Antibody Fv variants against a nuclear transport factor 2 family protein

Target, a nuclear transport factor 2 family protein from Nocardiopsis: MPQSPGGPPPPPTSASVSSIGVEHALLSYLYLDRGDPDGYASLVDGAARFEHPGFPVAFGSEEAAALVLKCYGSSGIHRPRRVVAADGDVVVTGVLTRRAGGGDDQEFADLFAITEHGLLSSWRRYHRPTG

Starting Fv, with residues numbered sequentially along each chain: VH: DVQLQESGPSLVKPSQTLSLTCSVTGDSIRLYRLSWIRKFPGNRLEYMGFVLSLGSTGYNPSLKSRISITRDTSKNQYYLDLNSVTTEDTATYYCANFMPKYWGQGTLVTVSA VL: DIVLTQSPATLSVTPGNSVSLSCRASQSINKNLHWYQQKSHESPRLLIKYASTSLSGIPSRFSGSGSGTDFTLSINSVETEDFGMYFCQQSRKMLKTFGGGTKLEIK

Here is the predicted structure of the unmutated complex.
Amino acid sequence: MPQSPGGPPPPPTSASVSSIGVEHALLSYLYLDRGDPDGYASLVDGAARFEHPGFPVAFGSEEAAALVLKCYGSSGIHRPRRVVAADGDVVVTGVLTRRAGGGDDQEFADLFAITEHGLLSSWRRYHRPTG
Amino acid sequence: DVQLQESGPSLVKPSQTLSLTCSVTGDSIRLYRLSWIRKFPGNRLEYMGFVLSLGSTGYNPSLKSRISITRDTSKNQYYLDLNSVTTEDTATYYCANFMPKYWGQGTLVTVSA
Amino acid sequence: DIVLTQSPATLSVTPGNSVSLSCRASQSINKNLHWYQQKSHESPRLLIKYASTSLSGIPSRFSGSGSGTDFTLSINSVETEDFGMYFCQQSRKMLKTFGGGTKLEIK
Repeated sequence: MPQSPGGPPPPPTSASVSSIGVEHALLSYLYLDRGDPDGYASLVDGAARFEHPGFPVAFGSEEAAALVLKCYGSSGIHRPRRVVAADGDVVVTGVLTRRAGGGDDQEFADLFAITEHGLLSSWRRYHRPTG
Repeated sequence: DVQLQESGPSLVKPSQTLSLTCSVTGDSIRLYRLSWIRKFPGNRLEYMGFVLSLGSTGYNPSLKSRISITRDTSKNQYYLDLNSVTTEDTATYYCANFMPKYWGQGTLVTVSA
Repeated sequence: DIVLTQSPATLSVTPGNSVSLSCRASQSINKNLHWYQQKSHESPRLLIKYASTSLSGIPSRFSGSGSGTDFTLSINSVETEDFGMYFCQQSRKMLKTFGGGTKLEIK
């Protein structure tokens, strides 16, 4: 089941690591929408690998934050609607509410991997095409 | 700007519970995750524990069942309780954001009969 | 768990000279290592995050390097306001730990 359980002081359960991972995934949208790269980076593991089509691979906390903010930091407000966590993965689905004049709202899904310590280690964004 | 301020007693007797409050003003969203840290005489820093935005906590194993970190989000306050104190708990206590980058001023607590 | 060992414990230096402070981790922490300065009667000040990234407003004479287990904070041409305590801190785990500190003092 959990190959990488969470940090040492809580009782070791996959729910404890999953709860921390869910919290970090949800906080990522707060920091992203406010344009806070330091807040975002604090959620990301130092060995993380973040990828998005058309951009160089981002390695580590700071590059990961820079990539995500560059891709989505001015896009509007992320509104998470559903979160599912299992086996070191956290999936968030929701809607990106666009700023006025920025087009229609866009459904998204994010797949995060998390470390045994609850930090984000990878990220992949999927969209439902609009129109 | 976000500001953090510790408050509580400066003198606590051995075997009592040390209770401190961290009051946060400004943008509380940036402080969903809060840490308590202390500095002993002799300039050693010890990370005591954290509380996350959904209420999850993590505590330094050296403090085991003696520590409790709680919050009241309606008051924008966080609390530290440290039970059964001894003179070894004499330290300056800080609350700080997660990382941390923003620190309170610190409050010296002396444990003495 | 993750122990950070700082050396030397005390470093005496004449202003104008350069110094290096060492932090060694008991296991790899990648670049999850941060450096703080604490002067008398002040709260700690974050200088360098993620091993080598200087915070805004930090003098350029401060620089950090390293990855894995061995990390260095360098101060080129030490100034009198630089004297005080320096701590490294890891964030590889949710429960942070600090090194024991290096006291930088005037020779």

All structures and binding effects described here are computed predictions, and none has been measured.

1. The first variant combines heavy-chain D27F and R33V, both in CDR-H1. In the starting Fv, which serves as the parent sequence, D27 forms a salt bridge with target R34, while R33 lies against target L27 and hydrogen bonds to target Y31 and S42. The pair is predicted to diminish binding. F27 finds no stable partner and V33 only grazes target L27 and Y31, although heavy-chain Y32 picks up target Y31 and light-chain R92 picks up target H117. Neither new side chain can form the polar bonds of the old one, which probably explains the loss, but their separate shares are unknown.

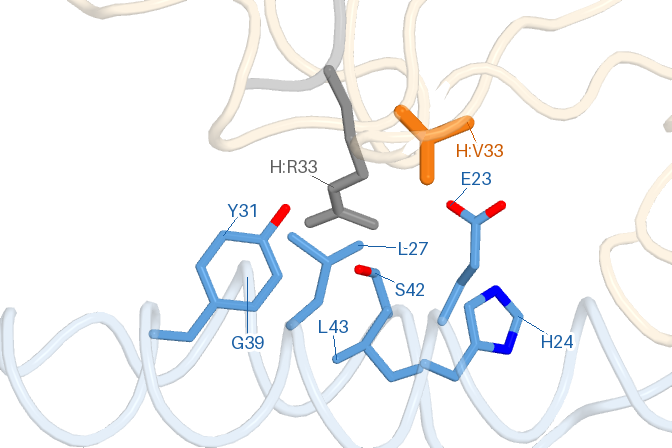
Heavy-chain R33V near target L27, Y31 and S42, with the old side chain in gray, the new one in orange and target residues in blue. These views use one predicted model apiece and draw its polar contacts as dashes; the text follows the consensus of the predictions, so the two can differ.

2. Heavy-chain R30S replaces a CDR-H1 arginine that pairs with target D36, and heavy-chain Y59S replaces a CDR-H2 tyrosine with no persistent target contact. Predicted binding is essentially unchanged, and the parent sequence stays. Neither serine engages the target. The salt bridge to D36 thus appears dispensable, as an exposed ion pair can be when water solvates both charges well.

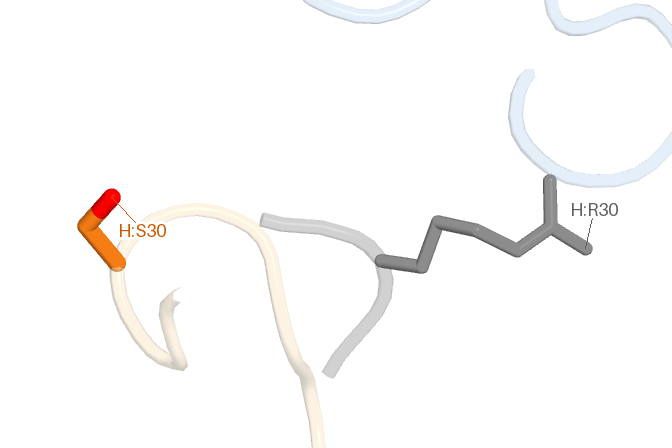
Heavy-chain R30S, with the old binder overlaid on the new pose and no target residue near enough to draw.

3. Light-chain M94F alters a CDR-L3 methionine that rests against the target's helical residues I20 and H24. The result is a predicted loss. F94 keeps the contact with H24 but gives up I20. A rigid ring probably fits this spot less well than a flexible methionine, even though both are hydrophobic.

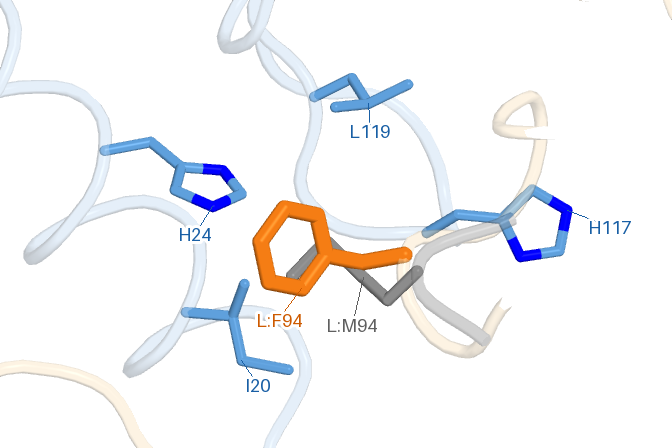
Light-chain M94F with target I20, H24, H117 and L119.

4. This variant introduces two tyrosines, through heavy-chain D27Y and L54Y. D27 supplies the salt bridge to target R34, and L54, in CDR-H2, touches target E23 and hydrogen bonds to it through the backbone. Together the edits give a large predicted loss. Y27 lies against R34 and hydrogen bonds to it, Y54 retains both interactions with E23, and heavy-chain S53 loses contact with target L27. A neutral hydrogen bond may be a poor substitute for the charge pair, though the second tyrosine could also contribute.

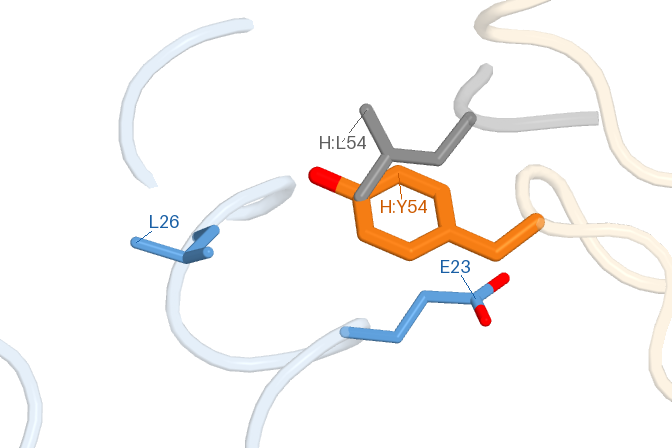
Heavy-chain L54Y beside target E23 and L26.

5. Heavy-chain D27W is paired with light-chain Y50L. The aspartate is the partner of target R34, and the CDR-L2 tyrosine covers target A41, S61 and E62. The variant is predicted to diminish binding sharply. The complex cannot be modelled with confidence, so no new contacts can be assigned. Removing a charge pair and a broad aromatic contact at once plausibly leaves too little to hold the Fv in position.

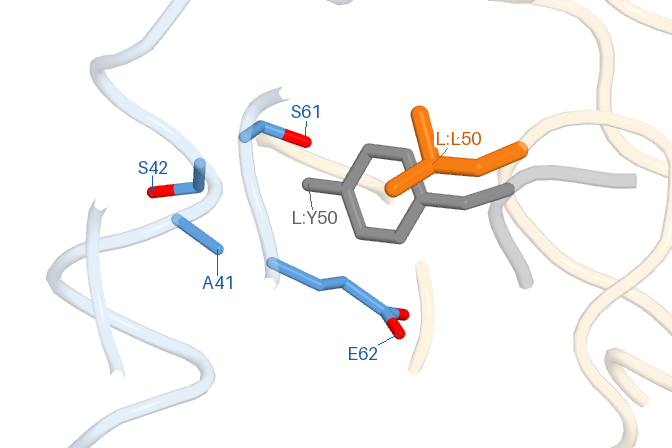
Light-chain Y50L with target A41, S42, S61 and E62.

6. Heavy-chain D27L again replaces the partner of target R34, this time alongside heavy-chain Y59F at a position with no stable target contact. A predicted loss follows, leaving the parent sequence in place. The new leucine only brushes R34, F59 remains unengaged, and heavy-chain R33 loses its hydrogen bond to target Y31. Every variant that removes D27 has now fared worse. Each carries a second edit, but the shared pattern suggests that R34 favors an acidic partner.

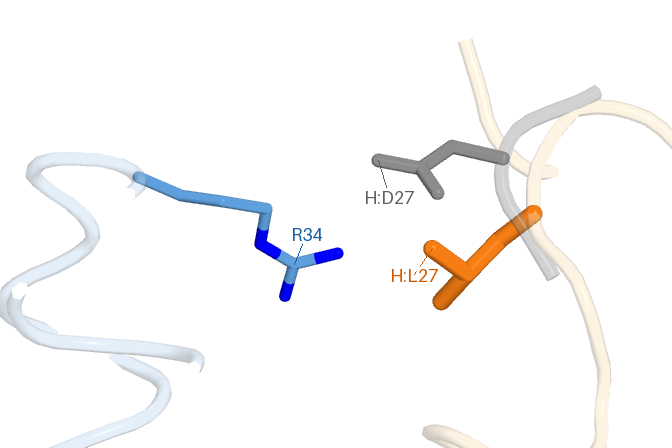
Heavy-chain D27L near target R34, with the old binder overlaid on the new pose.

7. Heavy-chain I29L and light-chain N32Q are conservative edits in CDR-H1 and CDR-L1. I29 makes only glancing contact with target L30 and R34, as does N32 with target D45, G46 and S61. The prediction shows no appreciable change, and neither edit is kept. The leucine has no lasting contact, while the longer Q32 reaches target G46 and hydrogen bonds to its backbone. That bond may do little more than repay the cost of ordering and desolvating a flexible amide.

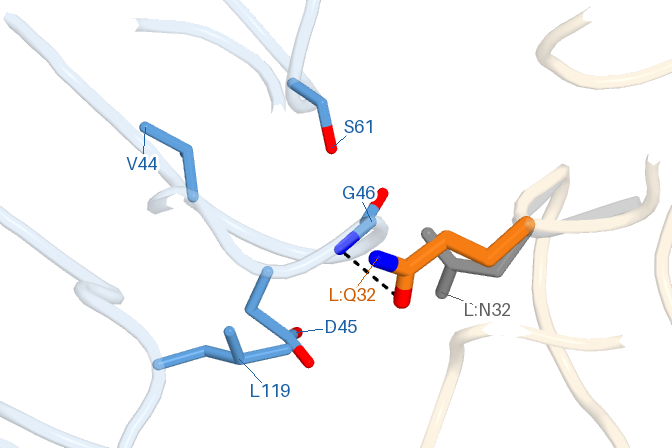
Light-chain N32Q with target D45, G46, S61 and their neighbors.

8. Light-chain N32S, made alone, shortens the asparagine that skims target D45, G46 and S61. This edit is predicted to boost binding, and the variant becomes the parent sequence. S32 has only a faint contact with G46, while heavy-chain F50 now meets target I20. The serine's own contacts do not account for the gain. One possibility is that a smaller side chain beside this target loop lets the whole Fv settle more favorably.

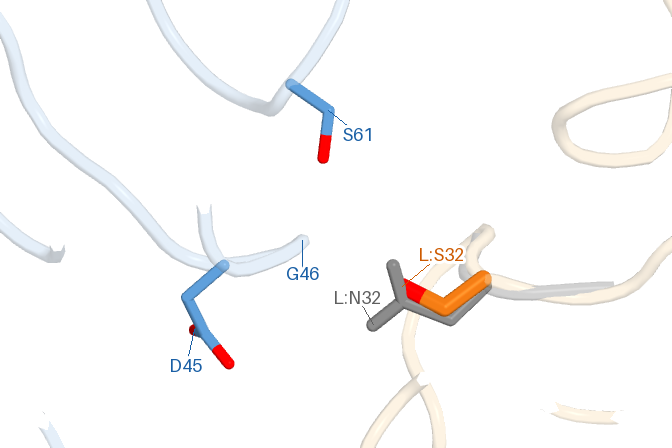
Light-chain N32S facing target D45, G46 and S61.

9. Heavy-chain L54E puts an acid in place of the leucine that touches target E23 and bonds to it through the backbone. The outcome is a predicted loss, so the leucine stays. E54 preserves both interactions but brings its negative charge close to that of E23. Heavy-chain S56 loses its hydrogen bonds to E23, and heavy-chain F50 loses target I20. Repulsion between the carboxylates is the likely cause, with effects that spread along CDR-H2.

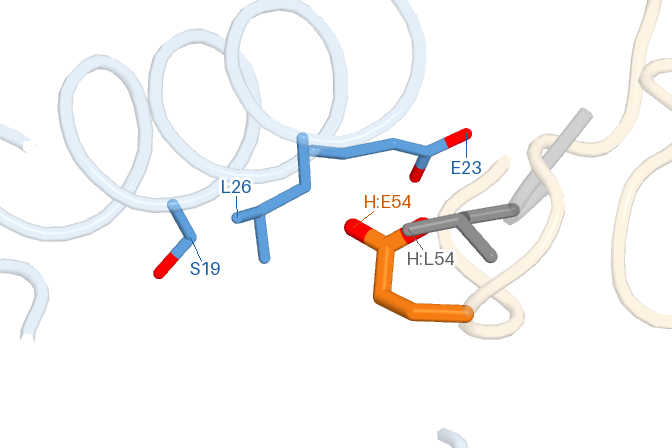
Heavy-chain L54E with target S19, E23 and L26.

10. Heavy-chain L31I changes a CDR-H1 leucine that touches target L30, and light-chain K93S changes a CDR-L3 lysine that lies against target H117. The pair is neutral for predicted binding and is not carried forward. I31 makes no stable contact, whereas S93 still reaches H117. Elsewhere, heavy-chain Y32 gains target Y31 and heavy-chain F50 loses target I20. The contact with H117 seems to need neither the length nor the charge of lysine.

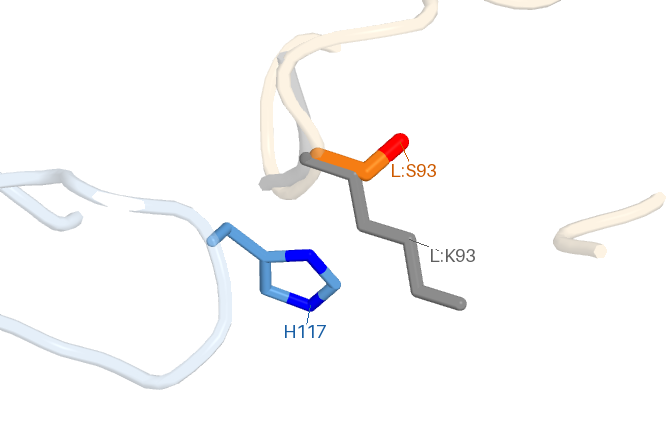
Light-chain K93S next to target H117.

11. Light-chain K93E and M94T change adjacent CDR-L3 residues. In the parent sequence, K93 touches target H117, and M94 touches target I20, H24 and L119. The variant yields a predicted gain, and both edits enter the parent sequence. E93 stays against H117, while T94 keeps I20 and H24, gives up L119 and hydrogen bonds to the backbone of H117. Heavy-chain G55 also adds a backbone hydrogen bond to target E23. Threonine may suit this site because it offers both a methyl group for packing and a hydroxyl for bonding, but the charge reversal at position 93 could share the credit.

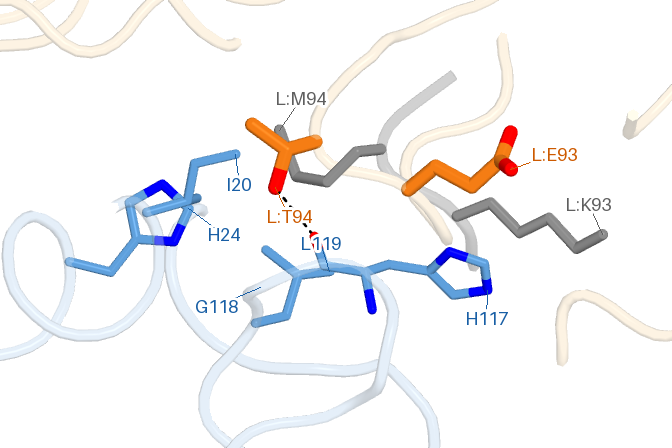
Light-chain M94T and K93E with target I20, H24, H117, G118 and L119.

12. Heavy-chain R30M accompanies light-chain N30Y. The arginine has no stable target contact in the current parent sequence, and the CDR-L1 asparagine sits against the target's loop residues G46 and A47. These edits are predicted to boost binding, and both are carried forward. M30 remains unengaged, Y30 lies on G46 and A47, and heavy-chain S56 gains a hydrogen bond to target S19 and a contact with target I20. Glycine and alanine leave the loop backbone exposed, which could offer a good seat for an aromatic ring. Tyrosine is therefore the more plausible contributor, although it is not tested alone.

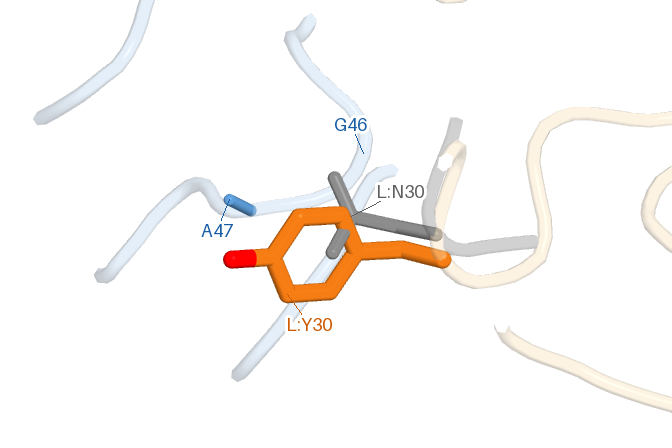
Light-chain N30Y beside target G46 and A47.

13. Light-chain S32Y enlarges the serine that grazes target G46, while light-chain Y50F removes the hydroxyl from the ring covering target A41, S61 and E62. The predicted loss is large, and both edits are dropped. Y32 contacts target D45, G46 and S61 and hydrogen bonds to their backbones, and light-chain E93 gains a hydrogen bond to target H117. However, F50 retains only E62, light-chain T53 loses its hydrogen bond to E62, and light-chain R92 no longer packs against D45. The bulky Y32 may make its contacts by displacing more useful ones, or the missing hydroxyl may unseat position 50.

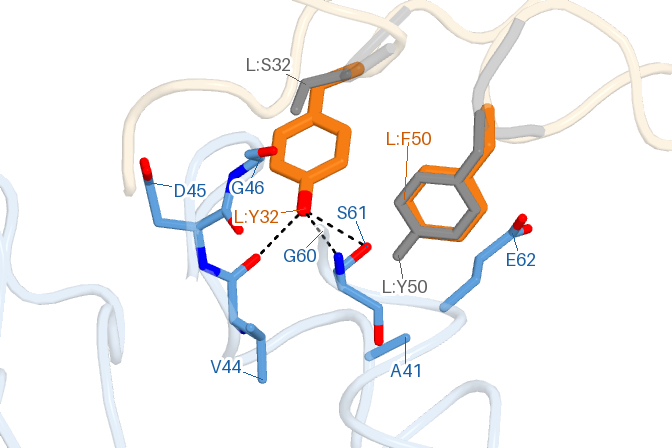
Light-chain S32Y and Y50F with target A41, D45, G46, S61, E62 and nearby residues.

14. Heavy-chain L31A trims a leucine that now has no stable contact, and heavy-chain L54F replaces the leucine that touches and backbone-bonds to target E23. Predicted binding holds level, so the parent sequence is retained. A31 stays unengaged, and F54 keeps both interactions with E23 while extending to target L26. Position 54 apparently has room for a neutral ring. This hints that bulk there is not the main problem in variant 4, although tyrosine's hydroxyl and the different parent sequence limit the comparison.

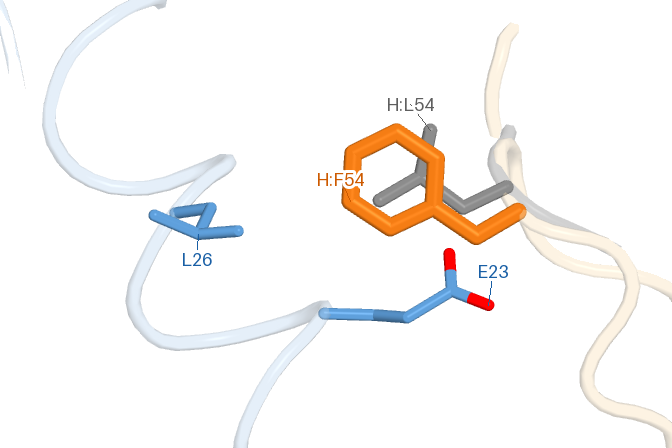
Heavy-chain L54F with target E23 and L26.

15. Heavy-chain Y59L replaces the unengaged CDR-H2 tyrosine, and light-chain E93G removes the side chain lying against target H117. Neither a gain nor a loss is predicted, and the edits are not kept. L59 has no stable partner, and G93 only skims H117. Light-chain T94 adds hydrogen bonds to H117 but loses target H24, while heavy-chain S56 bonds to the backbone of target S19. These shifts may offset one another. The apparent tolerance of glycine also suggests that T94 matters more than E93 in variant 11.

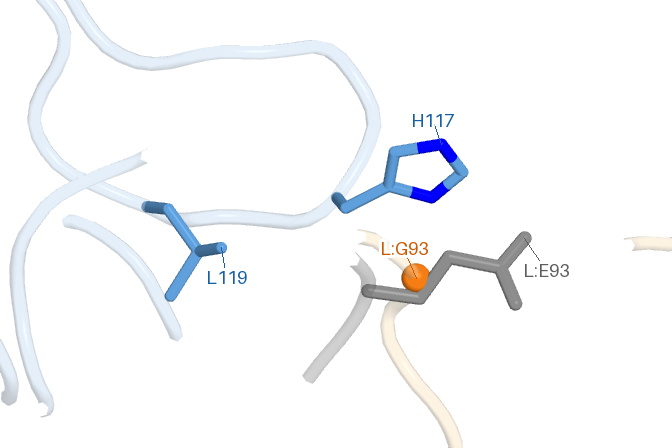
Light-chain E93G near target H117 and L119.

16. Heavy-chain L31I is now made alone, at a leucine with no persistent target contact in the parent sequence. It leaves predicted binding about the same and is not adopted. I31 is likewise unengaged, although heavy-chain F98 gains a contact with target D38. In agreement with variants 10 and 14, the side chain at position 31 appears to contribute little.

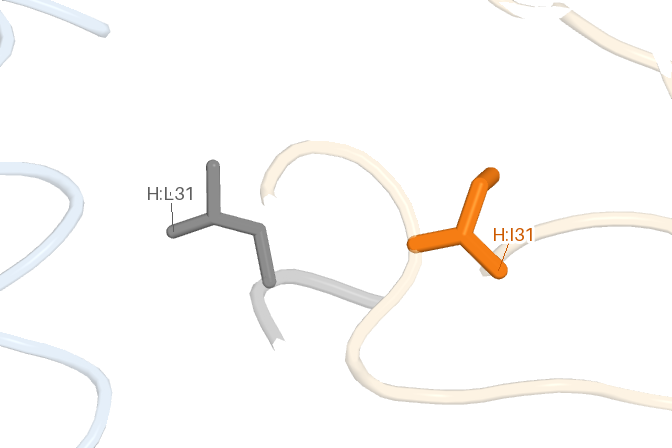
Heavy-chain L31I, with the old binder superimposed on the new pose and no target residue within drawing range.

17. Light-chain R92K changes the CDR-L3 arginine that lies against target D45 and forms a salt bridge with it. No meaningful change in binding is predicted, and the parent sequence keeps its arginine. K92 reproduces both interactions, suggesting that either long, positively charged side chain can serve D45.

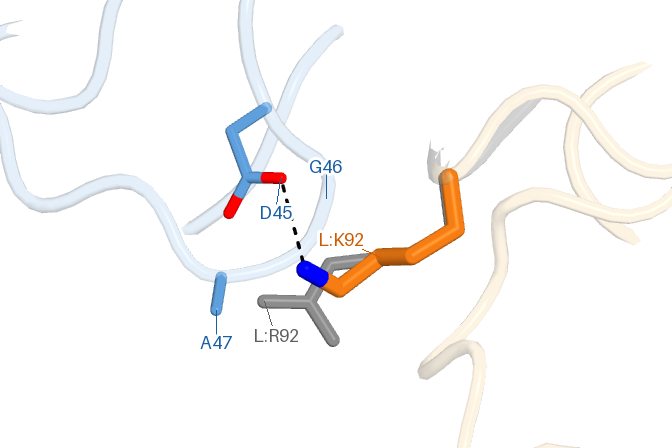
Light-chain R92K with target D45, G46 and A47.

The best design overall is variant 12, which carries heavy-chain R30M and light-chain N30Y, N32S, K93E and M94T. It shows a large predicted gain over the starting Fv, and its interface is modelled with confidence.

Final Fv: VH: DVQLQESGPSLVKPSQTLSLTCSVTGDSIMLYRLSWIRKFPGNRLEYMGFVLSLGSTGYNPSLKSRISITRDTSKNQYYLDLNSVTTEDTATYYCANFMPKYWGQGTLVTVSA VL: DIVLTQSPATLSVTPGNSVSLSCRASQSIYKSLHWYQQKSHESPRLLIKYASTSLSGIPSRFSGSGSGTDFTLSINSVETEDFGMYFCQQSRETLKTFGGGTKLEIK

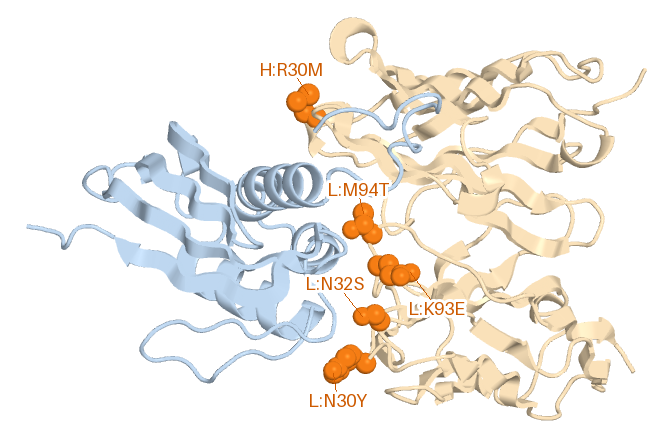
The whole final complex, with the target in pale blue, the binder in pale orange and side chains that differ from the start as orange spheres.

On the heavy-chain side, the predictions favor keeping the acidic D27 opposite target R34, and R33 lying against target L27 and L43 while bonding to S42. Both inferences rest on paired edits. CDR-H2 carries the contact with the target helix bearing S19, I20 and E23: heavy-chain F50 and L52 cover I20, and residues 53 to 56 hydrogen bond to E23, largely through the backbone. Heavy-chain position 54 accepts leucine or phenylalanine, while positions 31 and 59 appear tolerant.

On the light-chain side, the predictions favor a small serine at position 32 and, probably, tyrosine at position 30 over target G46 and A47. They also favor retaining Y50 against target A41, S61 and E62, a basic residue at 92 for target D45, and threonine at 94 between target H24 and the H117 backbone, with position 93 more permissive. Light-chain K49 pairs with target D38 and T53 bonds to target E62, though neither is tested by an edit.

The edits to avoid, according to these predictions, are an acid at heavy-chain 54, a hydrophobic or aromatic replacement for heavy-chain D27, phenylalanine at light-chain 94, and the combination of a bulky light-chain 32 with loss of the Y50 hydroxyl. Additional contacts do not reliably improve predicted binding to this target, particularly when they come at the expense of existing polar interactions.